# Reading a nanobody interface on a terminase, residue by residue

A tryptophan, with its broad indole ring, sat among leucines on a helix of the target, a terminase from Eubacteriales (possibly a single domain of it). Another helix of the same site carried a row of acidic side chains.

Target sequence: MAGKRQPAASRWSNTPEYVELKNDMLDDLDTRGLVGRQYTDKVQEYMNLWCWLKMLNEDVVTRGVYVEYSNGATQKGTTDNKSLTIATRVSAQMLNIWTALGFREQATSSRPQTGGEDDEL

Starting nanobody sequence: EVQLVESGGGVVQPGGSLRLSCAASGFIFSAYAMYWYRQAAGIERELIAAIDFVDLIDYVDSVKGRFTISRDNSENTMYLQMNSLRAEDTGLYYCARAYAVPVVKPGASAFSSWGQGTLVTVSS

Modelled complex:
């Protein structure tokens, strides 16, 4: 099939990579007893952003990391493809979700909180 | 089953270099971020370098300019080139699989699999 429409989750949804990663996250949350809509919704948001990063990388592979060459004699070695800039922002949001899901270093089997994240380690 | 096997550690003098490898199996390597951690005696494990599933890279300040992380998805292997080694770099180095967090942060953790580690000793 040719490409899909361009929502964040289009072409990478349901790939083996997507399914394996999503299930790993859900399994970990379930093992810690963190079940319920607030956790599964955050996992889905995380996976949507993961798809965004895959698509941004695909754009970089296809169009290159920079587009402004003067000529063969003068070249700037800077990244001009906006996809790399957007990827940094997406990565930061993914880290925020990851932290909110408690994927920090695990100390015990008991969970520090259910919904709030003030109780640390 | 997920396996991560580190190799390449050894004893070097200050200023020396080592290249660590992390061979991965049992999962789709290209889907995940990969991390290098180190643990010195008496110190908590610290995240020192990260490379994500789209090759975005970050380091903690203490290794920037000296260490270079890379990955080869076709070989399911991540590398850490360590140059200008110092006594403070001594420790057990291990790789970890992360659930796609590309930014190195103090206190960030991977709930991922860990290898057994490879020992790096920098001694004068």
């Amino acid at each position: 099939m040719a490409g899909k429409r361009q929502p964040a989750a289009s072409r990478w949804s349901n790939t083996p990579e997507y399914v394996e990663l999503k299930n790993d996250m859900l399994d970990d949350l379930d093992t810690r007893g963190l079940v319920g809509r607030q956790y599964t919704d955050k996992v889905q948001e995380y996976m949507n952003l993961w798809c965004w990063l895959k698509m941004l990388n695909e754009d970089v592979v296809t169009r290159g990391v920079y587009v402004e060459y003067s000529n063969g004699a003068t070249q700037k070695g800077t990244t001009d493809n906006k996809s790399l800039t957007i990827a940094t922002r997406v990565s930061a949001q993914m880290l925020n979700i990851w932290t909110a899901l408690g994927f920090r270093e695990q100390a015990t089997s008991s969970r520090p909180q259910t919904g709030g994240e003030d109780d640390e380690l | 089953e997920v396996q991560l096997v580190e190799s390449g550690g050894g004893v070097v003098q200050p200023g020396g270099s080592l290249r660590l490898s992390c061979a991965a199996s049992g999962f789709i390597f290209s889907a995940y971020a990969m991390y290098w951690y180190r643990q010195a005696a008496g110190i908590e494990r610290e995240l020192i370098a990260a490379i994500d599933f789209v090759d975005l890279i970050d380091y903690v300040d203490s290794v920037k300019g000296r260490f270079t992380i890379s990955r080869d998805n076709s070989e399911n292997t991540m590398y850490l080139q360590m140059n200008s080694l110092r006594a403070e770099d001594t420790g057990l180095y291990y790789c970890a699989r992360a659930y796609a967090v590309p930014v190195v942060k103090p206190g960030a953790s991977a709930f991922s699999s860990w290898g057994q580690g490879t020992l790096v000793t920098v001694s004068s």

Every structure here was computed, and every effect on binding was judged from a predicted interface rather than measured. Residues are numbered sequentially along each chain, not by an antibody scheme. Each variant was made from the best design up to that point, called the current lead.

## 1. Arginine in place of Tyr99

With the starting design as the baseline, arginine in place of Tyr99 sharply lowered predicted affinity. This CDR3 tyrosine had rested against the target's Leu21, Asp24 and Met25, with its backbone hydrogen-bonded to target Tyr46. With arginine, the nanobody could not be placed reliably. A positive charge might seem suited to the nearby aspartate, but the leucine and methionine probably needed a nonpolar ring over them.

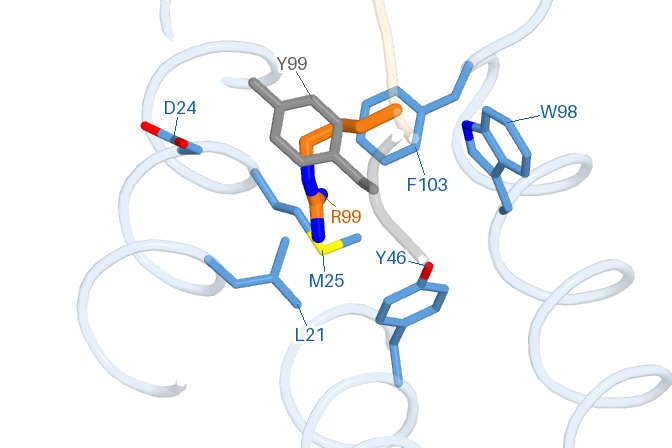
Arginine (orange) in place of Tyr99 (gray), laid onto the earlier pose, with target Leu21, Asp24, Met25 and Tyr46 in blue. In every panel, a dashed line is a polar contact in that particular model; the text counts only contacts that most of the models share.

## 2. Arginine in place of Tyr32

The predicted outcome of arginine in place of Tyr32 was a large loss of target engagement. In CDR1, the tyrosine had hydrogen-bonded to target Glu20 and Asp24 while leaning on Glu20 and Leu21. The variant yielded no trustworthy pose, suggesting that opposite charge could not substitute for a rigid ring with a well-placed hydroxyl.

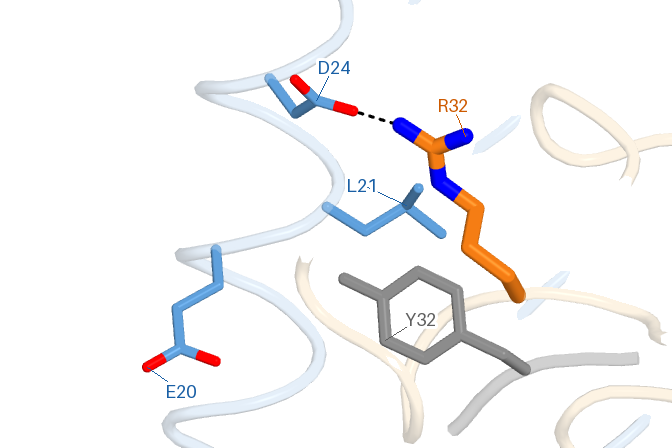
Arginine in place of Tyr32, with target Glu20, Leu21 and Asp24.

## 3. Tyrosine in place of Val101

Tyrosine in place of Val101 left computed affinity about as it was. The CDR3 valine had nestled against target Leu95 and Trp98, whereas tyrosine found no lasting partner. The pose moved, and binder Ala100 lost its backbone hydrogen bond to target Tyr46. The contacts did not explain why this cost so little, and valine stayed.

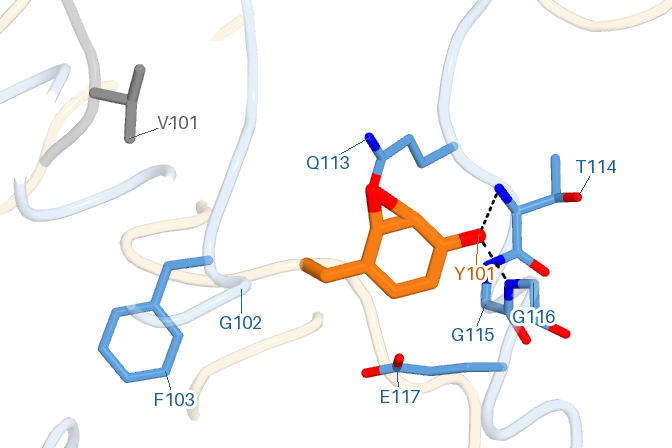
Tyrosine in place of Val101, with the old binder laid onto the new pose beside target Gly102, Phe103 and Gln113 through Glu117.

## 4. Asparagine in place of Arg97

Asparagine in place of Arg97 amounted to a major downgrade in modelled binding. The arginine, at the start of CDR3, had formed a salt bridge with target Asp24, and without it no dependable pose emerged. Asparagine is shorter and neutral, so it probably lacked both the reach and the charge for this acidic helix.

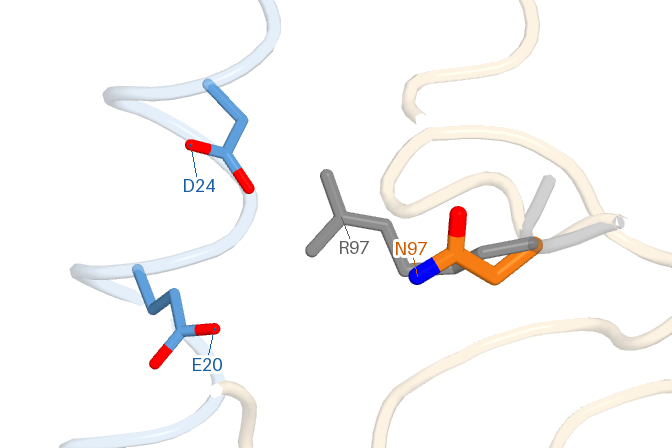
Asparagine in place of Arg97, laid onto the earlier pose, with target Glu20 and Asp24.

## 5. Phenylalanine in place of Tyr99

For the variant with phenylalanine in place of Tyr99, predicted affinity held about steady. The ring still covered target Leu21, Asp24 and Met25, now also meeting Asp28 and Phe103, and the backbone bond to target Tyr46 survived. Set beside the arginine result, this suggested that the ring mattered more than its hydroxyl in this design. The current lead kept tyrosine.

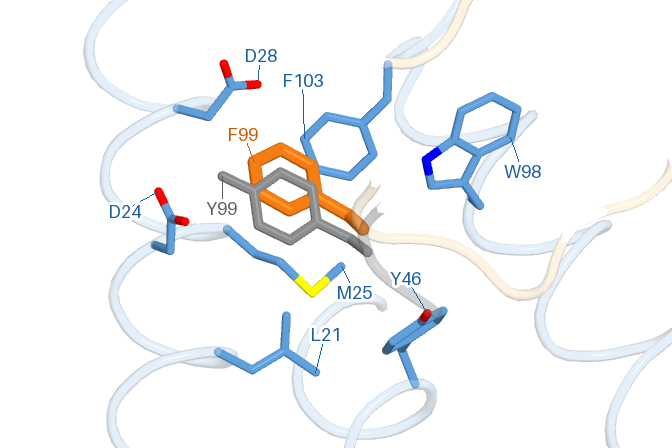
Phenylalanine in place of Tyr99, with target Leu21, Asp24, Met25, Asp28, Tyr46 and Phe103.

## 6. Proline in place of Ala100

According to the prediction, proline in place of Ala100 likely enhanced binding. The CDR3 alanine had touched target Tyr46 and hydrogen-bonded to it through the backbone. Proline preserved those contacts and also reached target Leu21 and Trp50, although the pose shifted and binder Val103 left target Leu95. Proline's ring adds nonpolar surface and restricts the backbone, and either may have helped. This variant became the current lead.

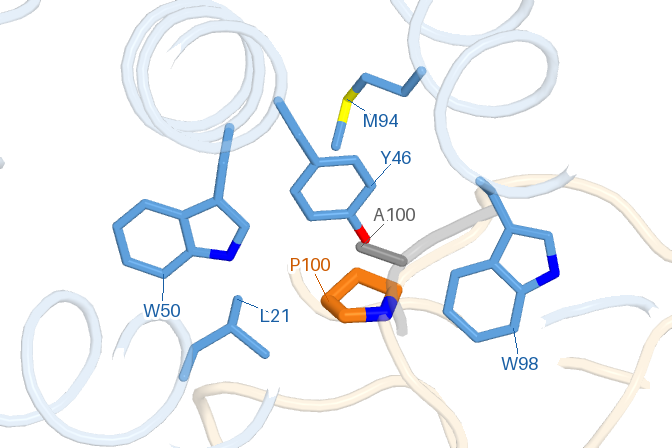
Proline in place of Ala100, with target Leu21, Tyr46 and Trp50.

## 7. Threonine in place of Phe27

Relative to the current lead, threonine in place of Phe27 greatly raised predicted affinity. The CDR1 phenylalanine had only grazed target Glu20, whereas threonine hydrogen-bonded to it. A small hydroxyl-bearing side chain plausibly suited that carboxylate better than a bulky nonpolar ring did.

Target Glu20 also gained a salt bridge from binder Arg97 and recovered its hydrogen bond from binder Tyr32, while binder Val104 met target Arg104. In exchange, binder Ile28 stopped packing against target Glu20, and binder Ser30 lost a hydrogen bond to target Glu17. The replacement was carried forward.

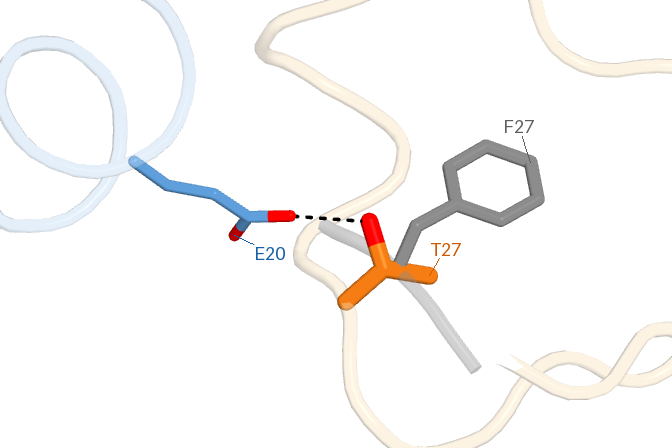
Threonine in place of Phe27, with target Glu20.

## 8. Proline in place of Phe53

The computed result of proline in place of Phe53 was a loss in binding. This CDR2 phenylalanine had lain against target Trp50, Leu53, Lys54 and Met94, with a backbone hydrogen bond to Lys54. Proline merely brushed Trp50 and Lys54, and was probably too small to cover this largely nonpolar patch. Phenylalanine was retained.

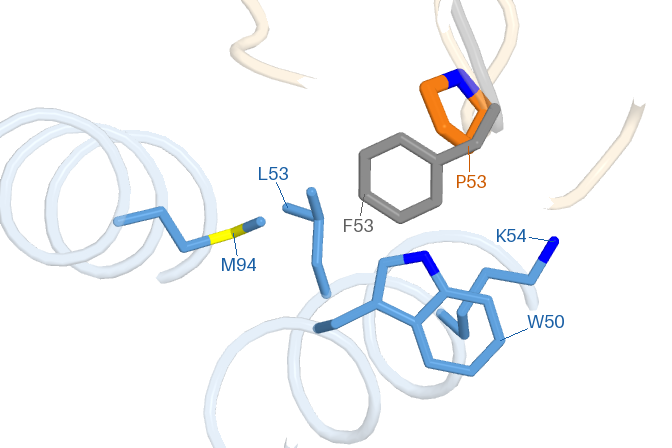
Proline in place of Phe53, with target Trp50, Leu53, Lys54 and Met94.

## 9. Methionine in place of Phe111

Methionine in place of Phe111 improved predicted affinity. In the current lead, this CDR3 phenylalanine had no consistent target contact, and methionine only skimmed target Gln106, Thr108 and Ser109. As the pose shifted, binder Ile28 and Ser30 regained their contacts with target Glu20 and Glu17, and binder Tyr99 reached target Gln106.

Meanwhile, binder Val104 left target Arg104, and binder Gly107 and Ser109 lost hydrogen bonds to the target backbone at Phe103 and Gly102. Methionine's own contacts hardly explained the gain, which may have come from the rearrangement. It joined Thr27 and Pro100 in the current lead.

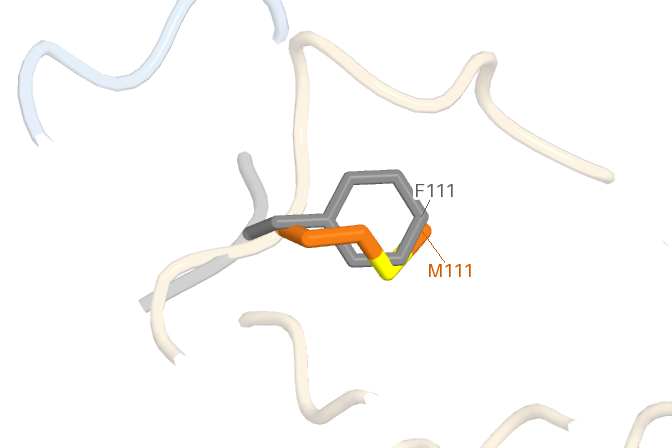
Methionine in place of Phe111, with the old binder laid onto the new pose and no target residue near enough to draw.

## 10. Alanine in place of Pro100

Alanine in place of Pro100 was a steep downgrade to expected binding. This reversion kept the backbone hydrogen bond to target Tyr46 but gave up proline's packing against Leu21 and Tyr46. The pose changed, and binder Tyr99 lost its contact with target Leu21 and its hydrogen bonds to Asp24. Proline thus seemed to help position its neighbour, and it stayed.

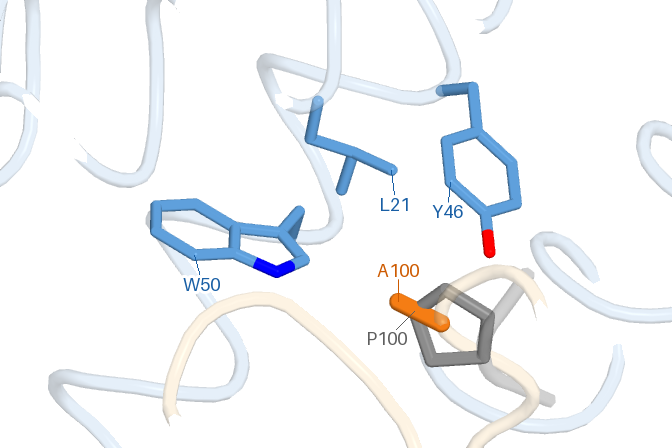
Alanine in place of Pro100, with target Leu21, Tyr46 and Trp50.

## 11. Methionine in place of Pro100

With methionine in place of Pro100, modelled affinity declined severely. Methionine still touched target Tyr46, but the backbone bond to it and the contact with target Leu21 were gone. In the altered pose, binder Tyr99 no longer hydrogen-bonded to target Asp24, nor binder Ala31 to target Trp50. A flexible nonpolar chain apparently could not reproduce proline's shape.

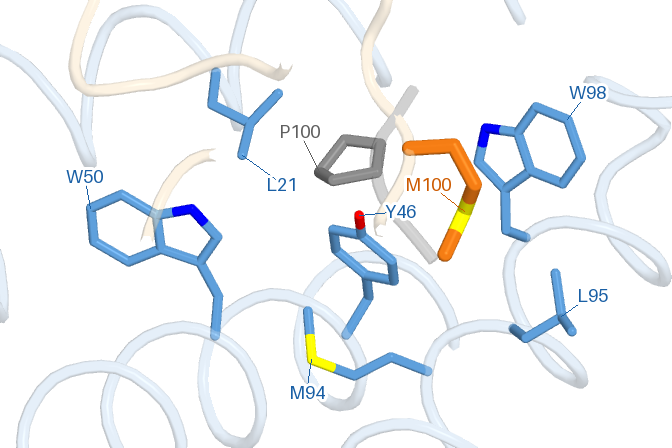
Methionine in place of Pro100, with target Leu21, Tyr46, Trp50 and Trp98.

## 12. Threonine in place of Met111

Compared with the current lead, threonine in place of Met111 lowered predicted affinity. Of methionine's light contacts with target Gln106, Thr108 and Ser109, only the one with Thr108 remained. The pose moved, costing binder Tyr99 its packing against target Asp28 and its hydrogen bonds to the Asp24 backbone and to Trp98. Position 111 again appeared to act indirectly, and methionine was kept.

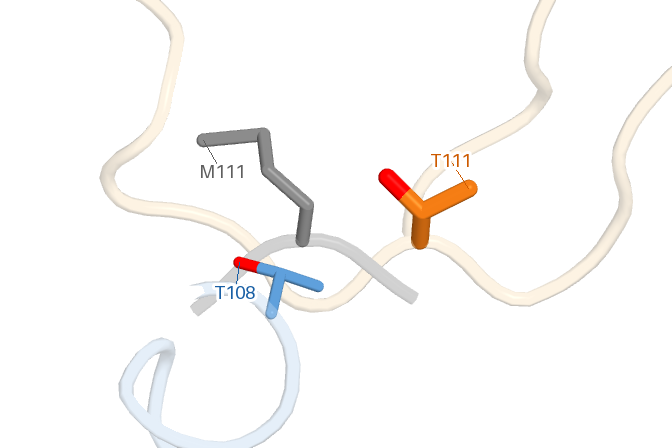
Threonine in place of Met111, with target Thr108.

## 13. Lysine in place of Ser109

The predicted outcome of lysine in place of the binder's Ser109 was essentially no change in engagement. This CDR3 serine had hydrogen-bonded to target Glu105 and the backbone of target Arg104. Lysine instead lay against Glu105 without forming a salt bridge, kept the main-chain pairing with target Gln106, and added a backbone hydrogen bond to the target's own Ser109. Gains and losses perhaps cancelled, and serine remained.

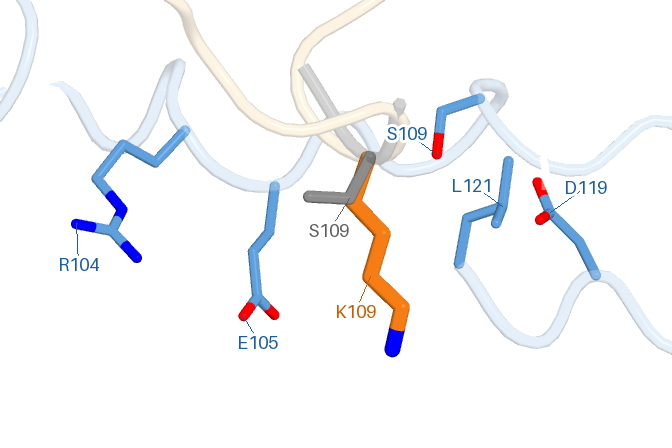
Lysine in place of binder Ser109, with target Arg104, Glu105 and Ser109.

## 14. Tryptophan in place of Ala110

Tryptophan in place of Ala110 weakened computed affinity. The CDR3 alanine had fitted against target Trp98 and Arg104, bonding backbone to backbone with the latter. Tryptophan kept the packing but not the bond. Although binder Pro100 gained contact with target Trp50, binder Tyr99 lost its bond to the target's Asp24 backbone, and binder Pro102 and Val104 parted from target Met94 and Leu95. The added bulk probably disturbed the loop's fit.

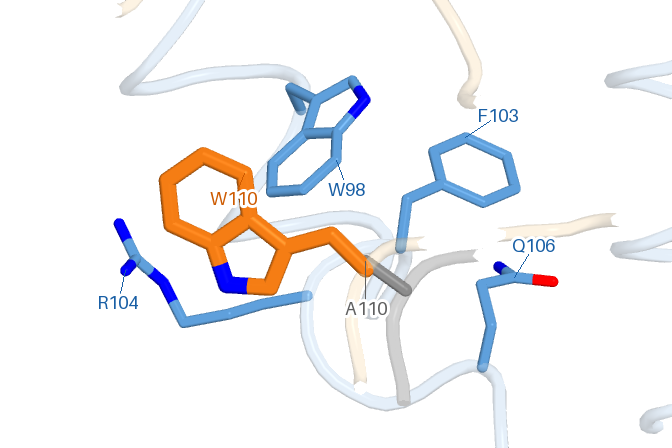
Tryptophan in place of Ala110, with target Trp98, Phe103, Arg104 and Gln106.

## 15. Glycine in place of Ala110

Glycine in place of Ala110 counted as a downgrade to predicted binding. Alanine's hold on target Trp98 and Arg104 gave way to faint contact with Phe103 and Glu105, and binder Ser109 lost its hydrogen bonds to the target backbone at Arg104 and Gln106. Alanine, which stayed, seemed to offer enough side chain to pack and steady the loop without crowding it.

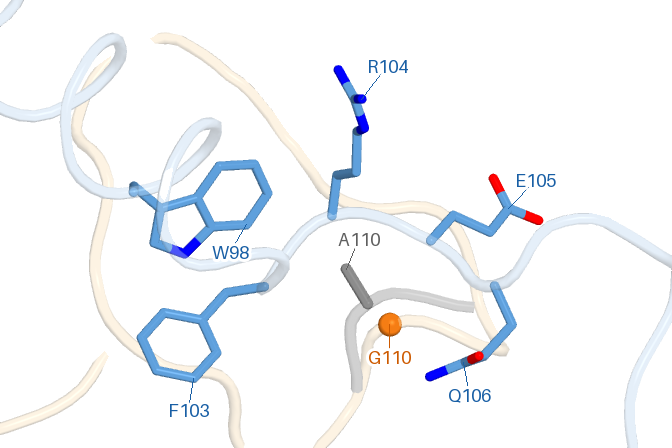
Glycine in place of Ala110, with target Trp98 and Phe103 through Gln106.

## 16. Lysine in place of Tyr99

For the variant with lysine in place of Tyr99, expected affinity fell steeply. In the current lead, tyrosine touched target Leu21, Asp24, Met25, Asp28, Phe103 and Gln106, and hydrogen-bonded to Asp24 and, through its backbone, Trp98. Lysine made no stable contact. Binder Pro100 slid from target Tyr46 to Asp24 and Met25, and binder Ala31 lost its bond to target Trp50. As with arginine, a flexible cation appeared to be a poor substitute for the ring.

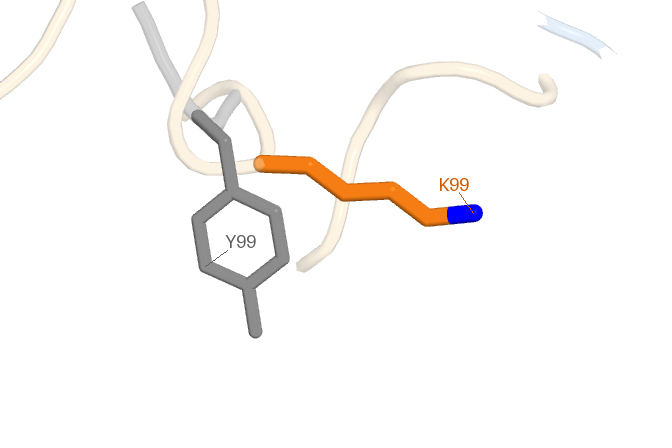
Lysine in place of Tyr99, with the old binder laid onto the new pose and no target residue near enough to draw.

## 17. Leucine in place of Pro100

By the model's account, leucine in place of Pro100 likely diminished binding a great deal. Leucine left proline's seat on target Leu21 and Tyr46 for Asp24 and Phe103, with a backbone bond to target Trp98. Binder Tyr99 traded target Leu21 and the Asp24 backbone for Ala107 and a hydrogen bond to Asp28, while binder Ala31 lost its bond to target Trp50. Together with alanine and methionine, this pointed to proline's constrained geometry rather than hydrophobicity alone.

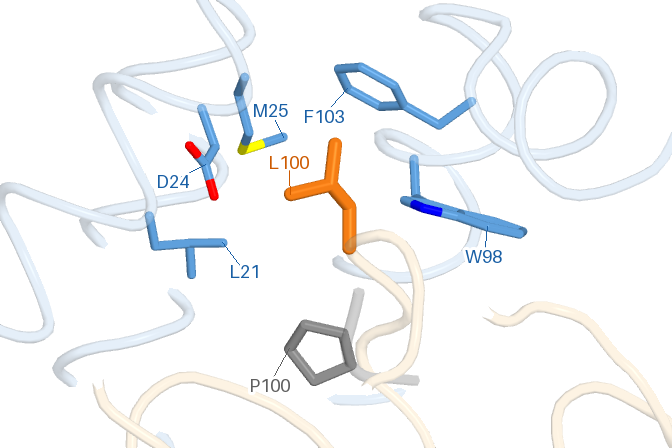
Leucine in place of Pro100, with the old binder laid onto the new pose beside target Leu21, Asp24, Met25, Trp98 and Phe103.

## The final design and what the predictions favored

The best design overall carried threonine in place of Phe27, proline in place of Ala100 and methionine in place of Phe111. Its predicted binding was far better than that of the start, and its interface was modelled with confidence.

Final nanobody sequence: EVQLVESGGGVVQPGGSLRLSCAASGTIFSAYAMYWYRQAAGIERELIAAIDFVDLIDYVDSVKGRFTISRDNSENTMYLQMNSLRAEDTGLYYCARAYPVPVVKPGASAMSSWGQGTLVTVSS

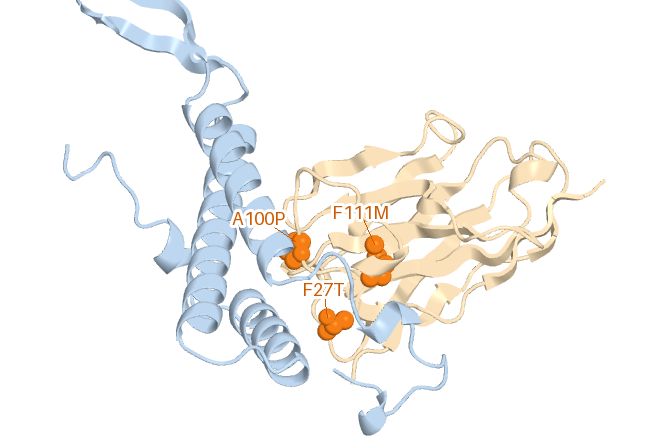
The whole final complex, with the target pale blue, the binder pale orange and the side chains that differ from the start as orange spheres.

Facing the target's acidic Glu20 and Asp24, the predictions favored a small hydrogen-bonding threonine at binder position 27, tyrosine at 32 and a salt-bridging arginine at 97. The nonpolar surfaces called for rings: an aromatic at 99 over target Leu21 and Met25, proline at 100 against target Tyr46, and phenylalanine at 53 beside target Trp50. Toward the end of CDR3, a small alanine suited 110 and methionine did best at 111, perhaps indirectly, while 109 tolerated lysine.

The predictions argued against trading the rings at binder positions 32 or 99 for positive charges, however inviting the nearby acids looked. They also disfavored a short neutral residue at 97, proline at 53, every tested alternative to proline at 100, and either a bulky side chain or none at 110.